Researcher: The target is a tRNA/rRNA methyltransferase SpoU type domain-containing protein from Candidatus Daviesbacteria, possibly just one domain of it.

Target sequence: MKNYAGLTREERIQKAMSLRKDDFCLVLENLAEESNIAAILRTAEAFGVGKVCIIHPLGSKPHINRGAAKGAVQWLNIEFFTSVSLCFHELRTANFELIGALVDPQAKVLWQEDFSGKVAIVVGNEAQGMSEEAQKLVDKNIYLPMLGLTESLNVSVAAAIFLYEVIRQKER

Starting minibinder: SALEEFVEALAEAESPEELREAVAEGLEALREEYPEEVMDEVVFNIKRFRELLDPDDIEAFAARVSRRLKRIIELAEQ

A model of the two together, with the target as the first chain:
């Protein structure tokens, strides 16, 4: 635990944010369950994710449980977007490669993808996955192979596994 | 500019009431300079930050909103 004594709240927030990796971003597209969002935000903060982009179409509004995230939302750089196109445009302007969490014929298994550059990982809705728009706009896809009979993992668990692999590579 | 005045008013707010007033006046001024698509994004982020952050932590709210607004407007101006 780092000593933040003597700093204003803004100074403490800025210090914590300065320790984040500016070459790593997480995109949450239209997640419906606040417990999943909160768990992912806590994990993102713990791993030093530089920015979390939350996409929700107008008229759709997730509730983020501050208690479940245990204050992580106060320390994260979070940006909200009303559309996939706005979010992805901002990230491309900042030179991020957009990588979707989606099984398709061209997707690489997570551990075969190179995360050394500026990367944004996109995770989609719990039931529907990434929207068709998002699927068309990402640069490439990654997936976790399911070796057993289970077809998919909870989105917050999958996100944690993706985040770990990215951090593992960037820490080398 | 309307953005610079908005950011300054947010930084000077010392109470939740002053913060709400700064937001209302800032939004009105920005609507005169930017199209609906930009303003939708601005309003959406402000609403989310009101829900996300402690309403009594005026400094944190002002800082987060100011940073996000500057970025939204920067991209709108290309």
């Amino acid at each position: 635990m780092k000593n933040y004594a003597g700093l204003t709240r803004e100074e403490r927030i800025q210090k914590a944010m300065s320790l984040r990796k500016d070459d790593f971003c997480l995109v949450l597209e239209n997640l419906a369950e606040e417990s999943n969002i909160a768990a992912i935000l806590r994990t993102a903060e713990a791993f030093g994710v530089g920015k979390v982009c939350i996409i929700h179409p107008l008229g759709s509004k997730p509730h983020i449980n501050r208690g479940a995230a245990k204050g992580a939302v106060q320390w994260l750089n979070i940006e909200f977007f009303t559309s996939v196109s706005l979010c992805f445009h901002e990230l491309r302007t900042a030179n991020f490669e957009l990588i979707g969490a989606l099984v398709d014929p061209q997707a690489k298994v997570l551990w075969q993808e190179d995360f050394s550059g500026k990367v944004a990982i996109v995770v989609g809705n719990e039931a529907q996955g990434m929207s068709e728009e998002a699927q068309k706009l990402v640069d490439k896809n990654i997936y976790l192979p399911m070796l057993g009979l289970t077809e998919s993992l909870n989105v917050s668990v999958a996100a944690a596994i993706f985040l770990y692999e990215v951090i593992r590579q960037k820490e080398r | 500019s309307a953005l610079e005045e908005f950011v300054e008013a947010l930084a000077e707010a010392e109470s939740p009431e002053e913060l709400r007033e700064a937001v209302a006046e800032g939004l009105e001024a920005l609507r005169e300079e930017y199209p609906e698509e930009v303003m939708d994004e601005v309003v959406f982020n402000i609403k989310r930050f009101r829900e996300l952050l402690d309403p009594d932590d005026i400094e944190a709210f002002a800082a987060r909103v100011s940073r996000r607004l500057k970025r939204i407007i920067e991209l709108a101006e290309q």

Modeller: Every structure and every effect on binding here is computed rather than measured.

Researcher: Is N45S/R48E predicted to be a worse binder than the starting design?

Modeller: Yes, far worse. In the binder's third helix, S45 keeps asparagine's hydrogen bond to the backbone of target F80 but no longer rests against that residue. E48 still meets F80, with the opposite charge, and binder L53 loses its backbone hydrogen bond to target R66. Either mutation could be responsible.

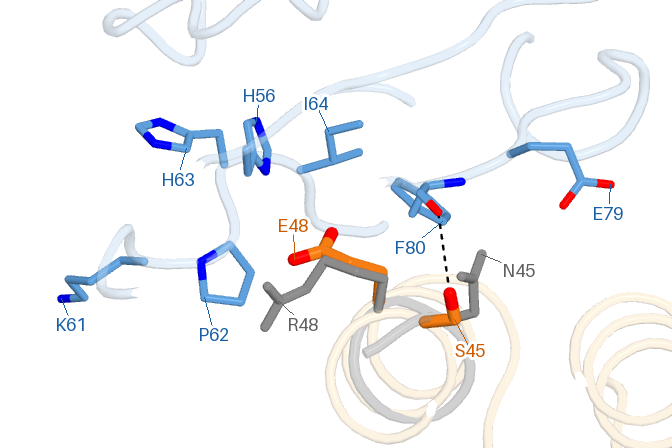
R48E and N45S near target H56, P62 and F80, with old side chains gray, new ones orange and target residues blue. Throughout, dashed lines are the polar contacts of just the one model drawn; the text goes by what most predictions agree on, which may be fewer bonds.

Researcher: Should I prioritize R48D alone?

Modeller: No, predicted binding falls steeply. Aspartate stays against target F80 and even hydrogen-bonds to target H56, so the contacts don't explain the drop. Both acidic replacements fare badly, suggesting that this site prefers arginine's positive charge or reach.

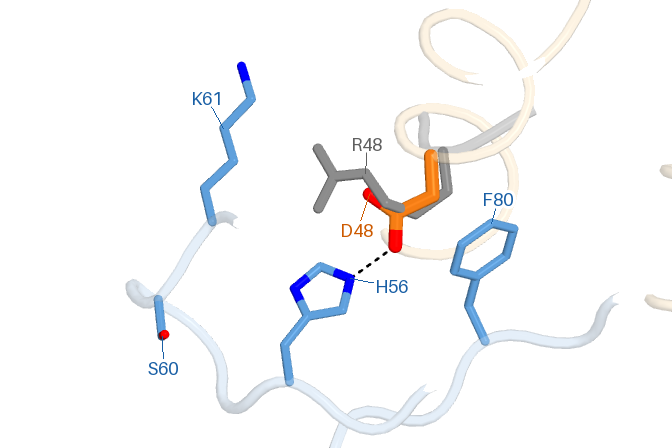
R48D with target H56, K61 and F80.

Researcher: In the model, does N45D/R68K tighten or loosen the complex?

Modeller: It loosens it greatly, and the binder cannot be placed reliably. Binder N45 and the fourth helix's R68 both hydrogen-bonded to the backbone of target F80, and R68 formed salt bridges with target E79 and E90. Aspartate lacks asparagine's hydrogen-bond donor and lysine has less bonding capacity than arginine, so either might undo this anchor.

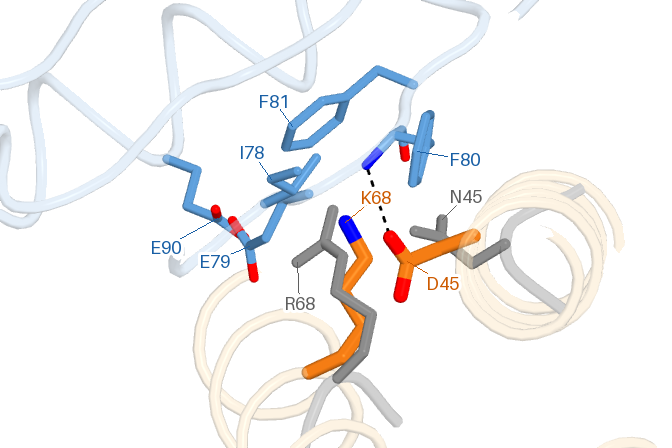
R68K and N45D with target E79, F80 and E90.

Researcher: Is R64K expected to bind more tightly than the running best?

Modeller: Yes, and it becomes the running best. From the fourth helix, lysine keeps arginine's hydrogen bonds to the backbone of target V73, Q74 and L76, and also nestles against Q74. Binder L53 and R67 gain contact with target V73 and N77, respectively. The compact ammonium group probably fits better among these backbone carbonyls at the end of a target helix.

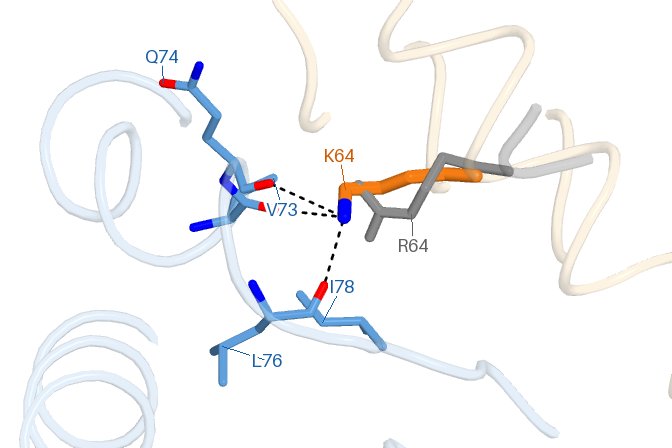
R64K with target V73, Q74 and L76.

Researcher: Does E41L/R67A tend to improve or spoil predicted binding?

Modeller: It tends to spoil it. The third helix's E41 hydrogen-bonded to target T82, including its backbone, and lay against target L86. Leucine's side chain cannot form such bonds and only grazes target F80 and F81. In the fourth helix, alanine gives up R67's hydrogen bond to target N77. Both losses may matter.

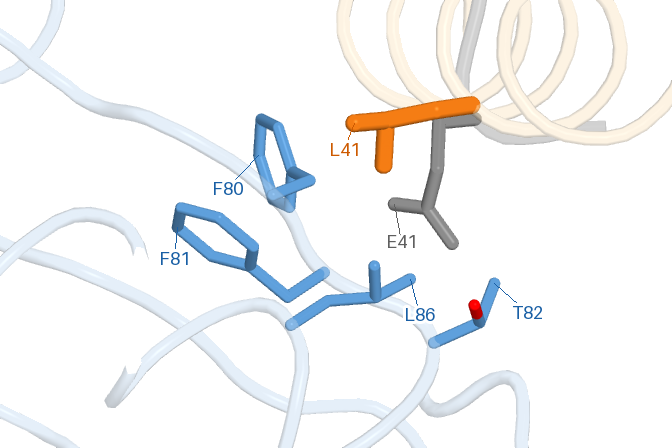
E41L with target F81, T82 and L86.

Researcher: Is E41D a worse binder than the running best, by prediction?

Modeller: Yes, it is worse. Aspartate keeps the charge but loses the hydrogen bonds to target T82, and binder R68 lets go of the backbone of target F80. Taken with leucine, this suggests the position needs both glutamate's length and its polar tip.

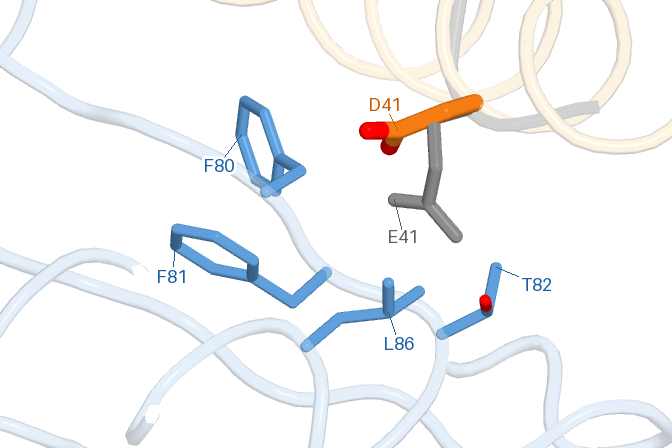
E41D with target F80, T82 and L86.

Researcher: Should F49M be a priority?

Modeller: No, predicted binding falls. Binder F49, in the third helix, sits against I78 and F80 on a target strand, while methionine only brushes them. A flexible chain probably covers this hydrophobic patch less well than a flat ring.

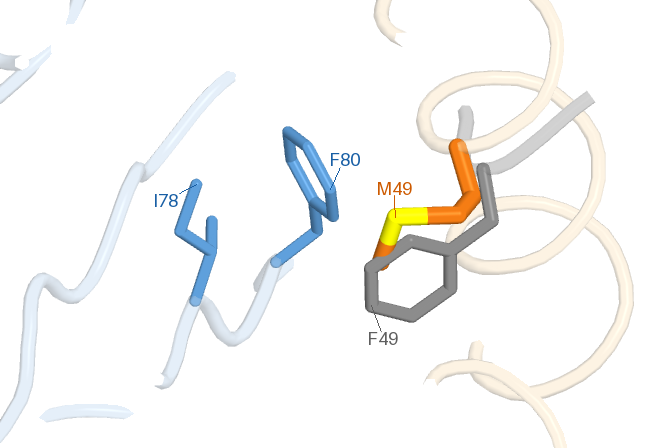
F49M with target I78 and F80.

Researcher: Does F49W tighten or loosen the modelled complex?

Modeller: It loosens it. Tryptophan retains target I78 and F80 and reaches V73, but its neighbours lose out: binder L53 leaves V73, K64 fits less closely against target Q74, and R68 loses its hydrogen bond to F80. The larger ring may crowd the interface.

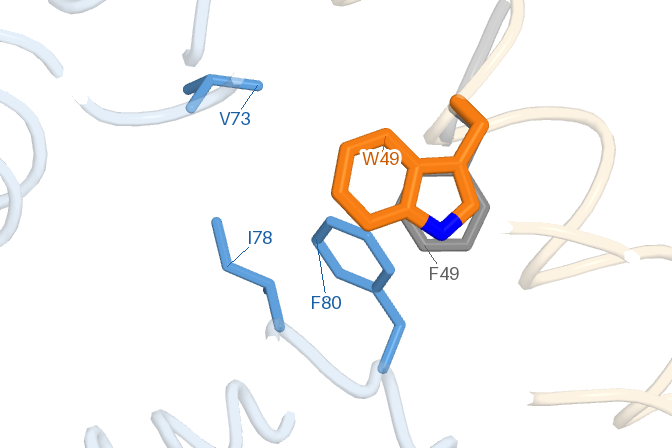
F49W with target V73, I78 and F80.

Researcher: Would F49I/R71D be expected to bind more tightly than the running best?

Modeller: No, far more weakly. Isoleucine keeps target F80 but misses I78. In the fourth helix, D71 replaces a salt bridge to target E90 with a negative charge close to target E79 and E90. Repulsion plausibly adds to the poorer hydrophobic fit.

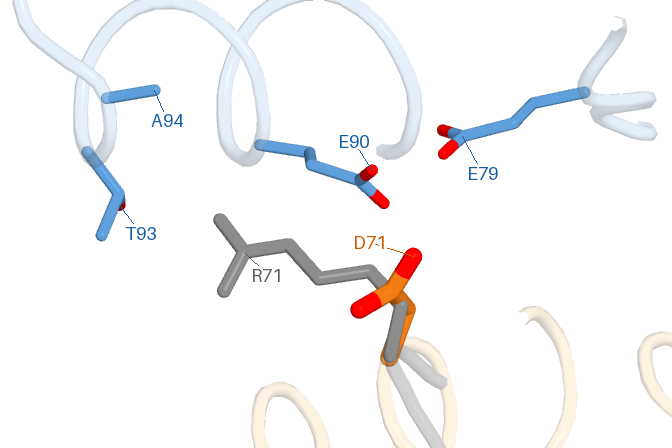
R71D with target E79 and E90.

Researcher: Does A60L/A63I/R71N improve or spoil binding in the model?

Modeller: It improves it, and all three mutations join the running best. Neither fourth-helix alanine had lasting target contact. Now L60 meets target Q74, and I63 lies against E10 and I13 on a target helix. Neutral N71 gives up the salt bridge to target E90, while binder R48 gains hydrogen bonds to target H56 and the P62 backbone. The added hydrophobic surface may outweigh the lost bridge, though no mutation is isolated.

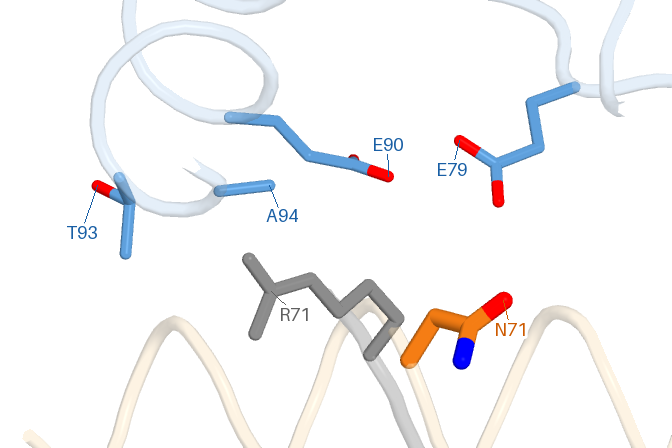
R71N with target E79 and E90.

Researcher: Does E51K/D57M make a worse binder than the running best in the predictions?

Modeller: Yes, far worse, with no dependable binding arrangement. Binder E51, late in the third helix, made a backbone hydrogen bond to target R66, and D57, in the following loop, formed a salt bridge with target R9. Removing acidic groups near these arginines probably weakens electrostatic attraction.

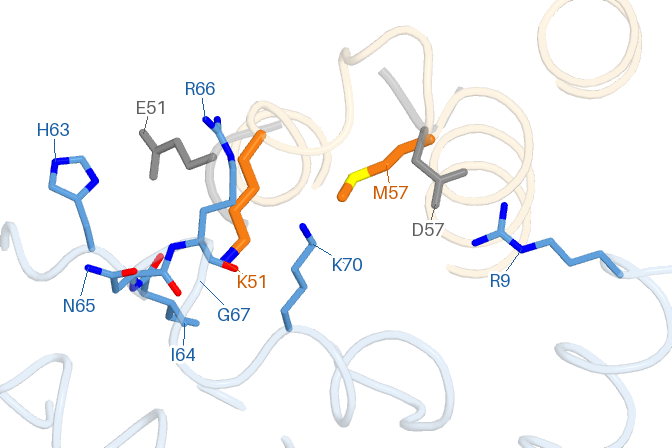
E51K and D57M laid onto the earlier design's pose, with target R9, I64 and R66.

Researcher: Should I put E51V/L75Q high on my list?

Modeller: No, predicted binding drops sharply, and the binder's placement is uncertain. The fourth helix's L75 rested on target H89, E90 and T93, where polar glutamine may sit poorly. Valine is a weaker helix former than glutamate and might disturb the backbone bond to target R66.

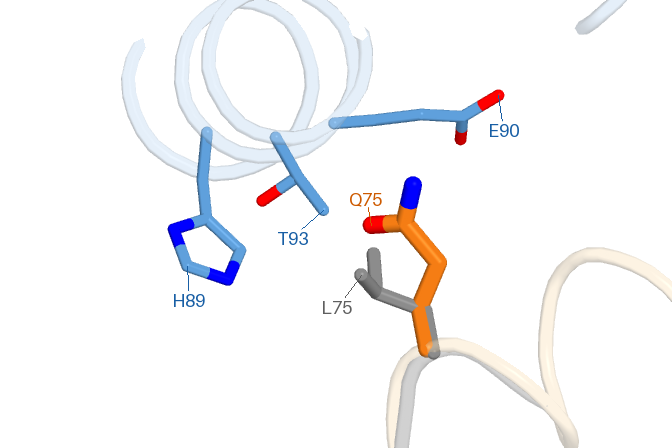
L75Q laid onto the earlier design's pose, with target H89, E90 and T93.

Researcher: Is the modelled complex tighter or looser with L52H/D54H?

Modeller: Much looser. Binder L52, in the third helix, fitted among target I64, V73 and F80. Histidine loses V73, and binder R50 and E51 lose their backbone hydrogen bonds to target R66. Loop position 54 only skims R66 before and after, so a polar ring in the hydrophobic pocket is the likelier cause, though the lost negative charge could contribute.

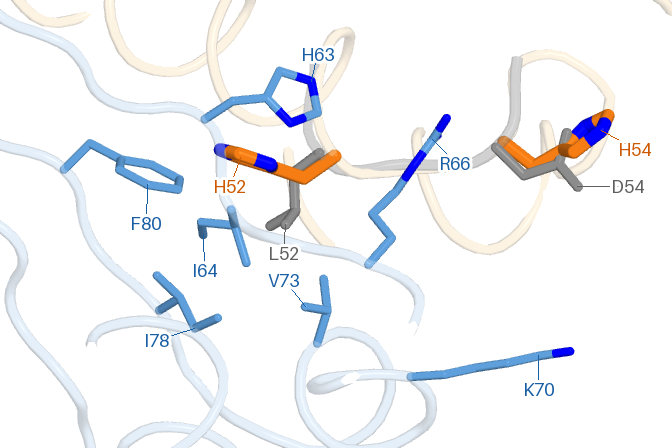
L52H and D54H with target I64, R66, V73 and F80.

Researcher: Is E51Q/L52K predicted to bind more tightly than the running best?

Modeller: No, it is far weaker, and no trustworthy complex emerges. Lysine would bring a charge into leucine's hydrophobic pocket, which is probably costly. However, every poor candidate that alters binder E51 removes its negative charge, so that could matter too.

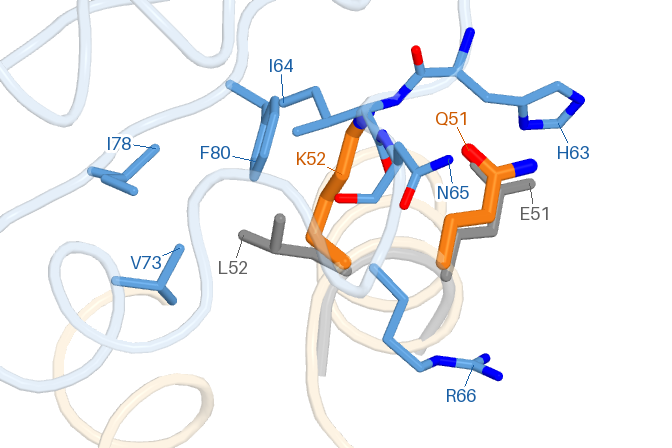
L52K and E51Q laid onto the earlier design's pose, with target I64, R66, V73 and F80.

Researcher: Does L60V/R67K/N71F help or harm predicted binding?

Modeller: It harms it greatly. Valine scarcely reaches target Q74, lysine loses arginine's close contact with target M17 and N77, and phenylalanine only grazes target E79, as asparagine did. Binder E59 also loses a salt bridge to target R9. The shorter side chains at 60 and 67 may weaken this whole edge.

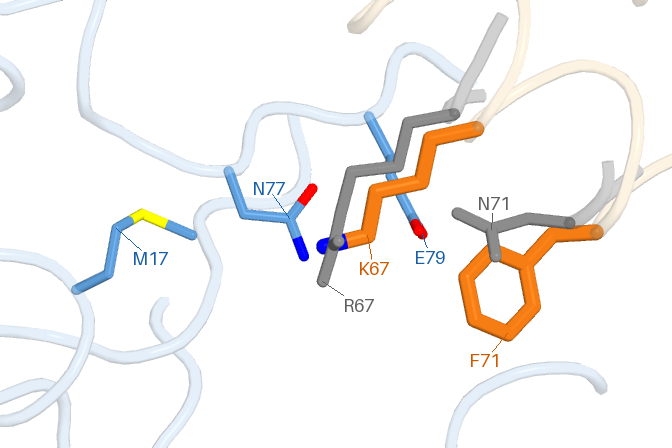
R67K and N71F with target M17, N77 and E79.

Researcher: Is N45S/L75M computed to be a worse binder than the running best?

Modeller: Yes, it is worse. This time serine loses the hydrogen bond to the backbone of target F80, and methionine keeps target E90 and T93 but leaves H89. Both candidates with S45 have less contact with F80 there, hinting that serine is too short.

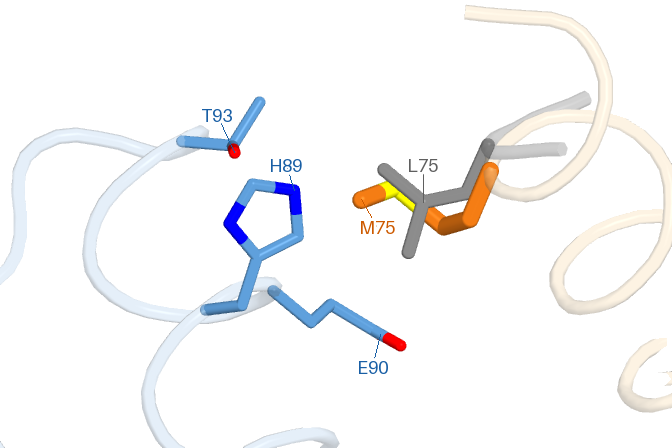
L75M with target H89, E90 and T93.

Researcher: Should I prioritize F44A/L75F?

Modeller: Yes, predicted binding rises, and it becomes the running best. F75 covers target H89, E90 and T93 as leucine did, perhaps more fully. In the third helix, alanine surrenders F44's contacts with target H56, F80 and F81 and hardly meets T82. Binder D40 gains target L58, while R68 loses its salt bridge to E90. The contacts don't readily explain the gain, and neither mutation can take sole credit.

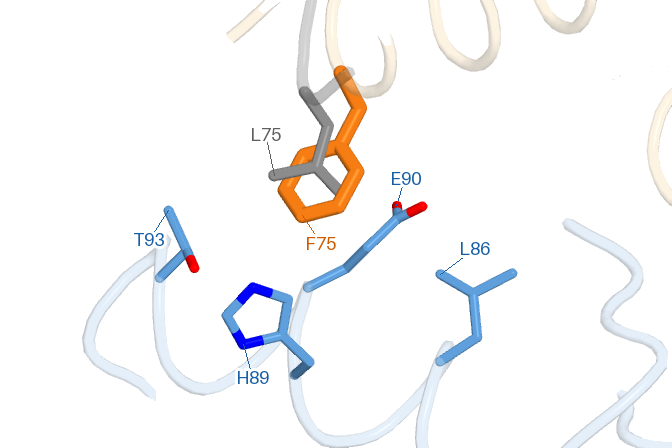
L75F with target L86, H89, E90 and T93.

Researcher: Which design is best overall?

Modeller: The one carrying F44A/A60L/A63I/R64K/R71N/L75F, with a confidently modelled interface and far better predicted binding than the start.

Final sequence: SALEEFVEALAEAESPEELREAVAEGLEALREEYPEEVMDEVVANIKRFRELLDPDDIELFAIKVSRRLKNIIEFAEQ

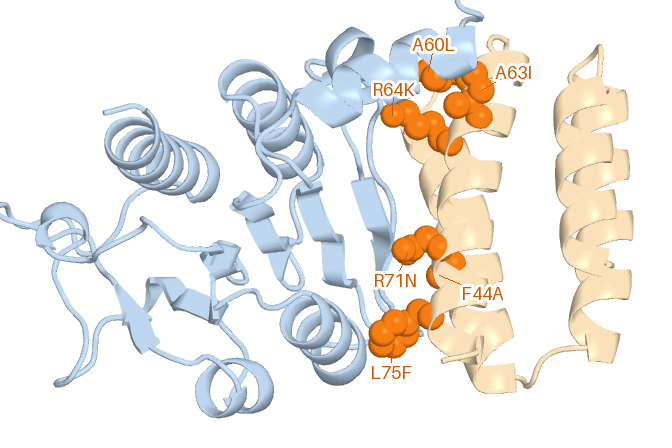
The whole final complex, with the target pale blue, the binder pale orange and side chains that differ from the start as orange spheres.

Researcher: What does this target want from a binder?

Modeller: The predictions favor a hydrophobic centre, with binder F49 against target F80 and binder L52 against target I64 and V73. Around it they favor hydrogen bonds to exposed target backbone: binder E41 to T82, N45 and R68 to F80, R48 to P62, and K64 to V73, Q74 and L76. Single mutations support E41, R48, F49 and K64 most directly.

Combined mutations suggest keeping sizeable hydrophobic side chains at binder 60, 63 and 75, arginine at 67, glutamate at 51 and aspartate at 57, facing target R9. The best design manages without a ring at 44 or a charge at 71.

The predictions argue against shortening binder E41, replacing F49 with a larger ring or an aliphatic chain, and placing acid at 48. More tentatively, they disfavor acid at 45 or 71 and polar side chains at 52 or 75.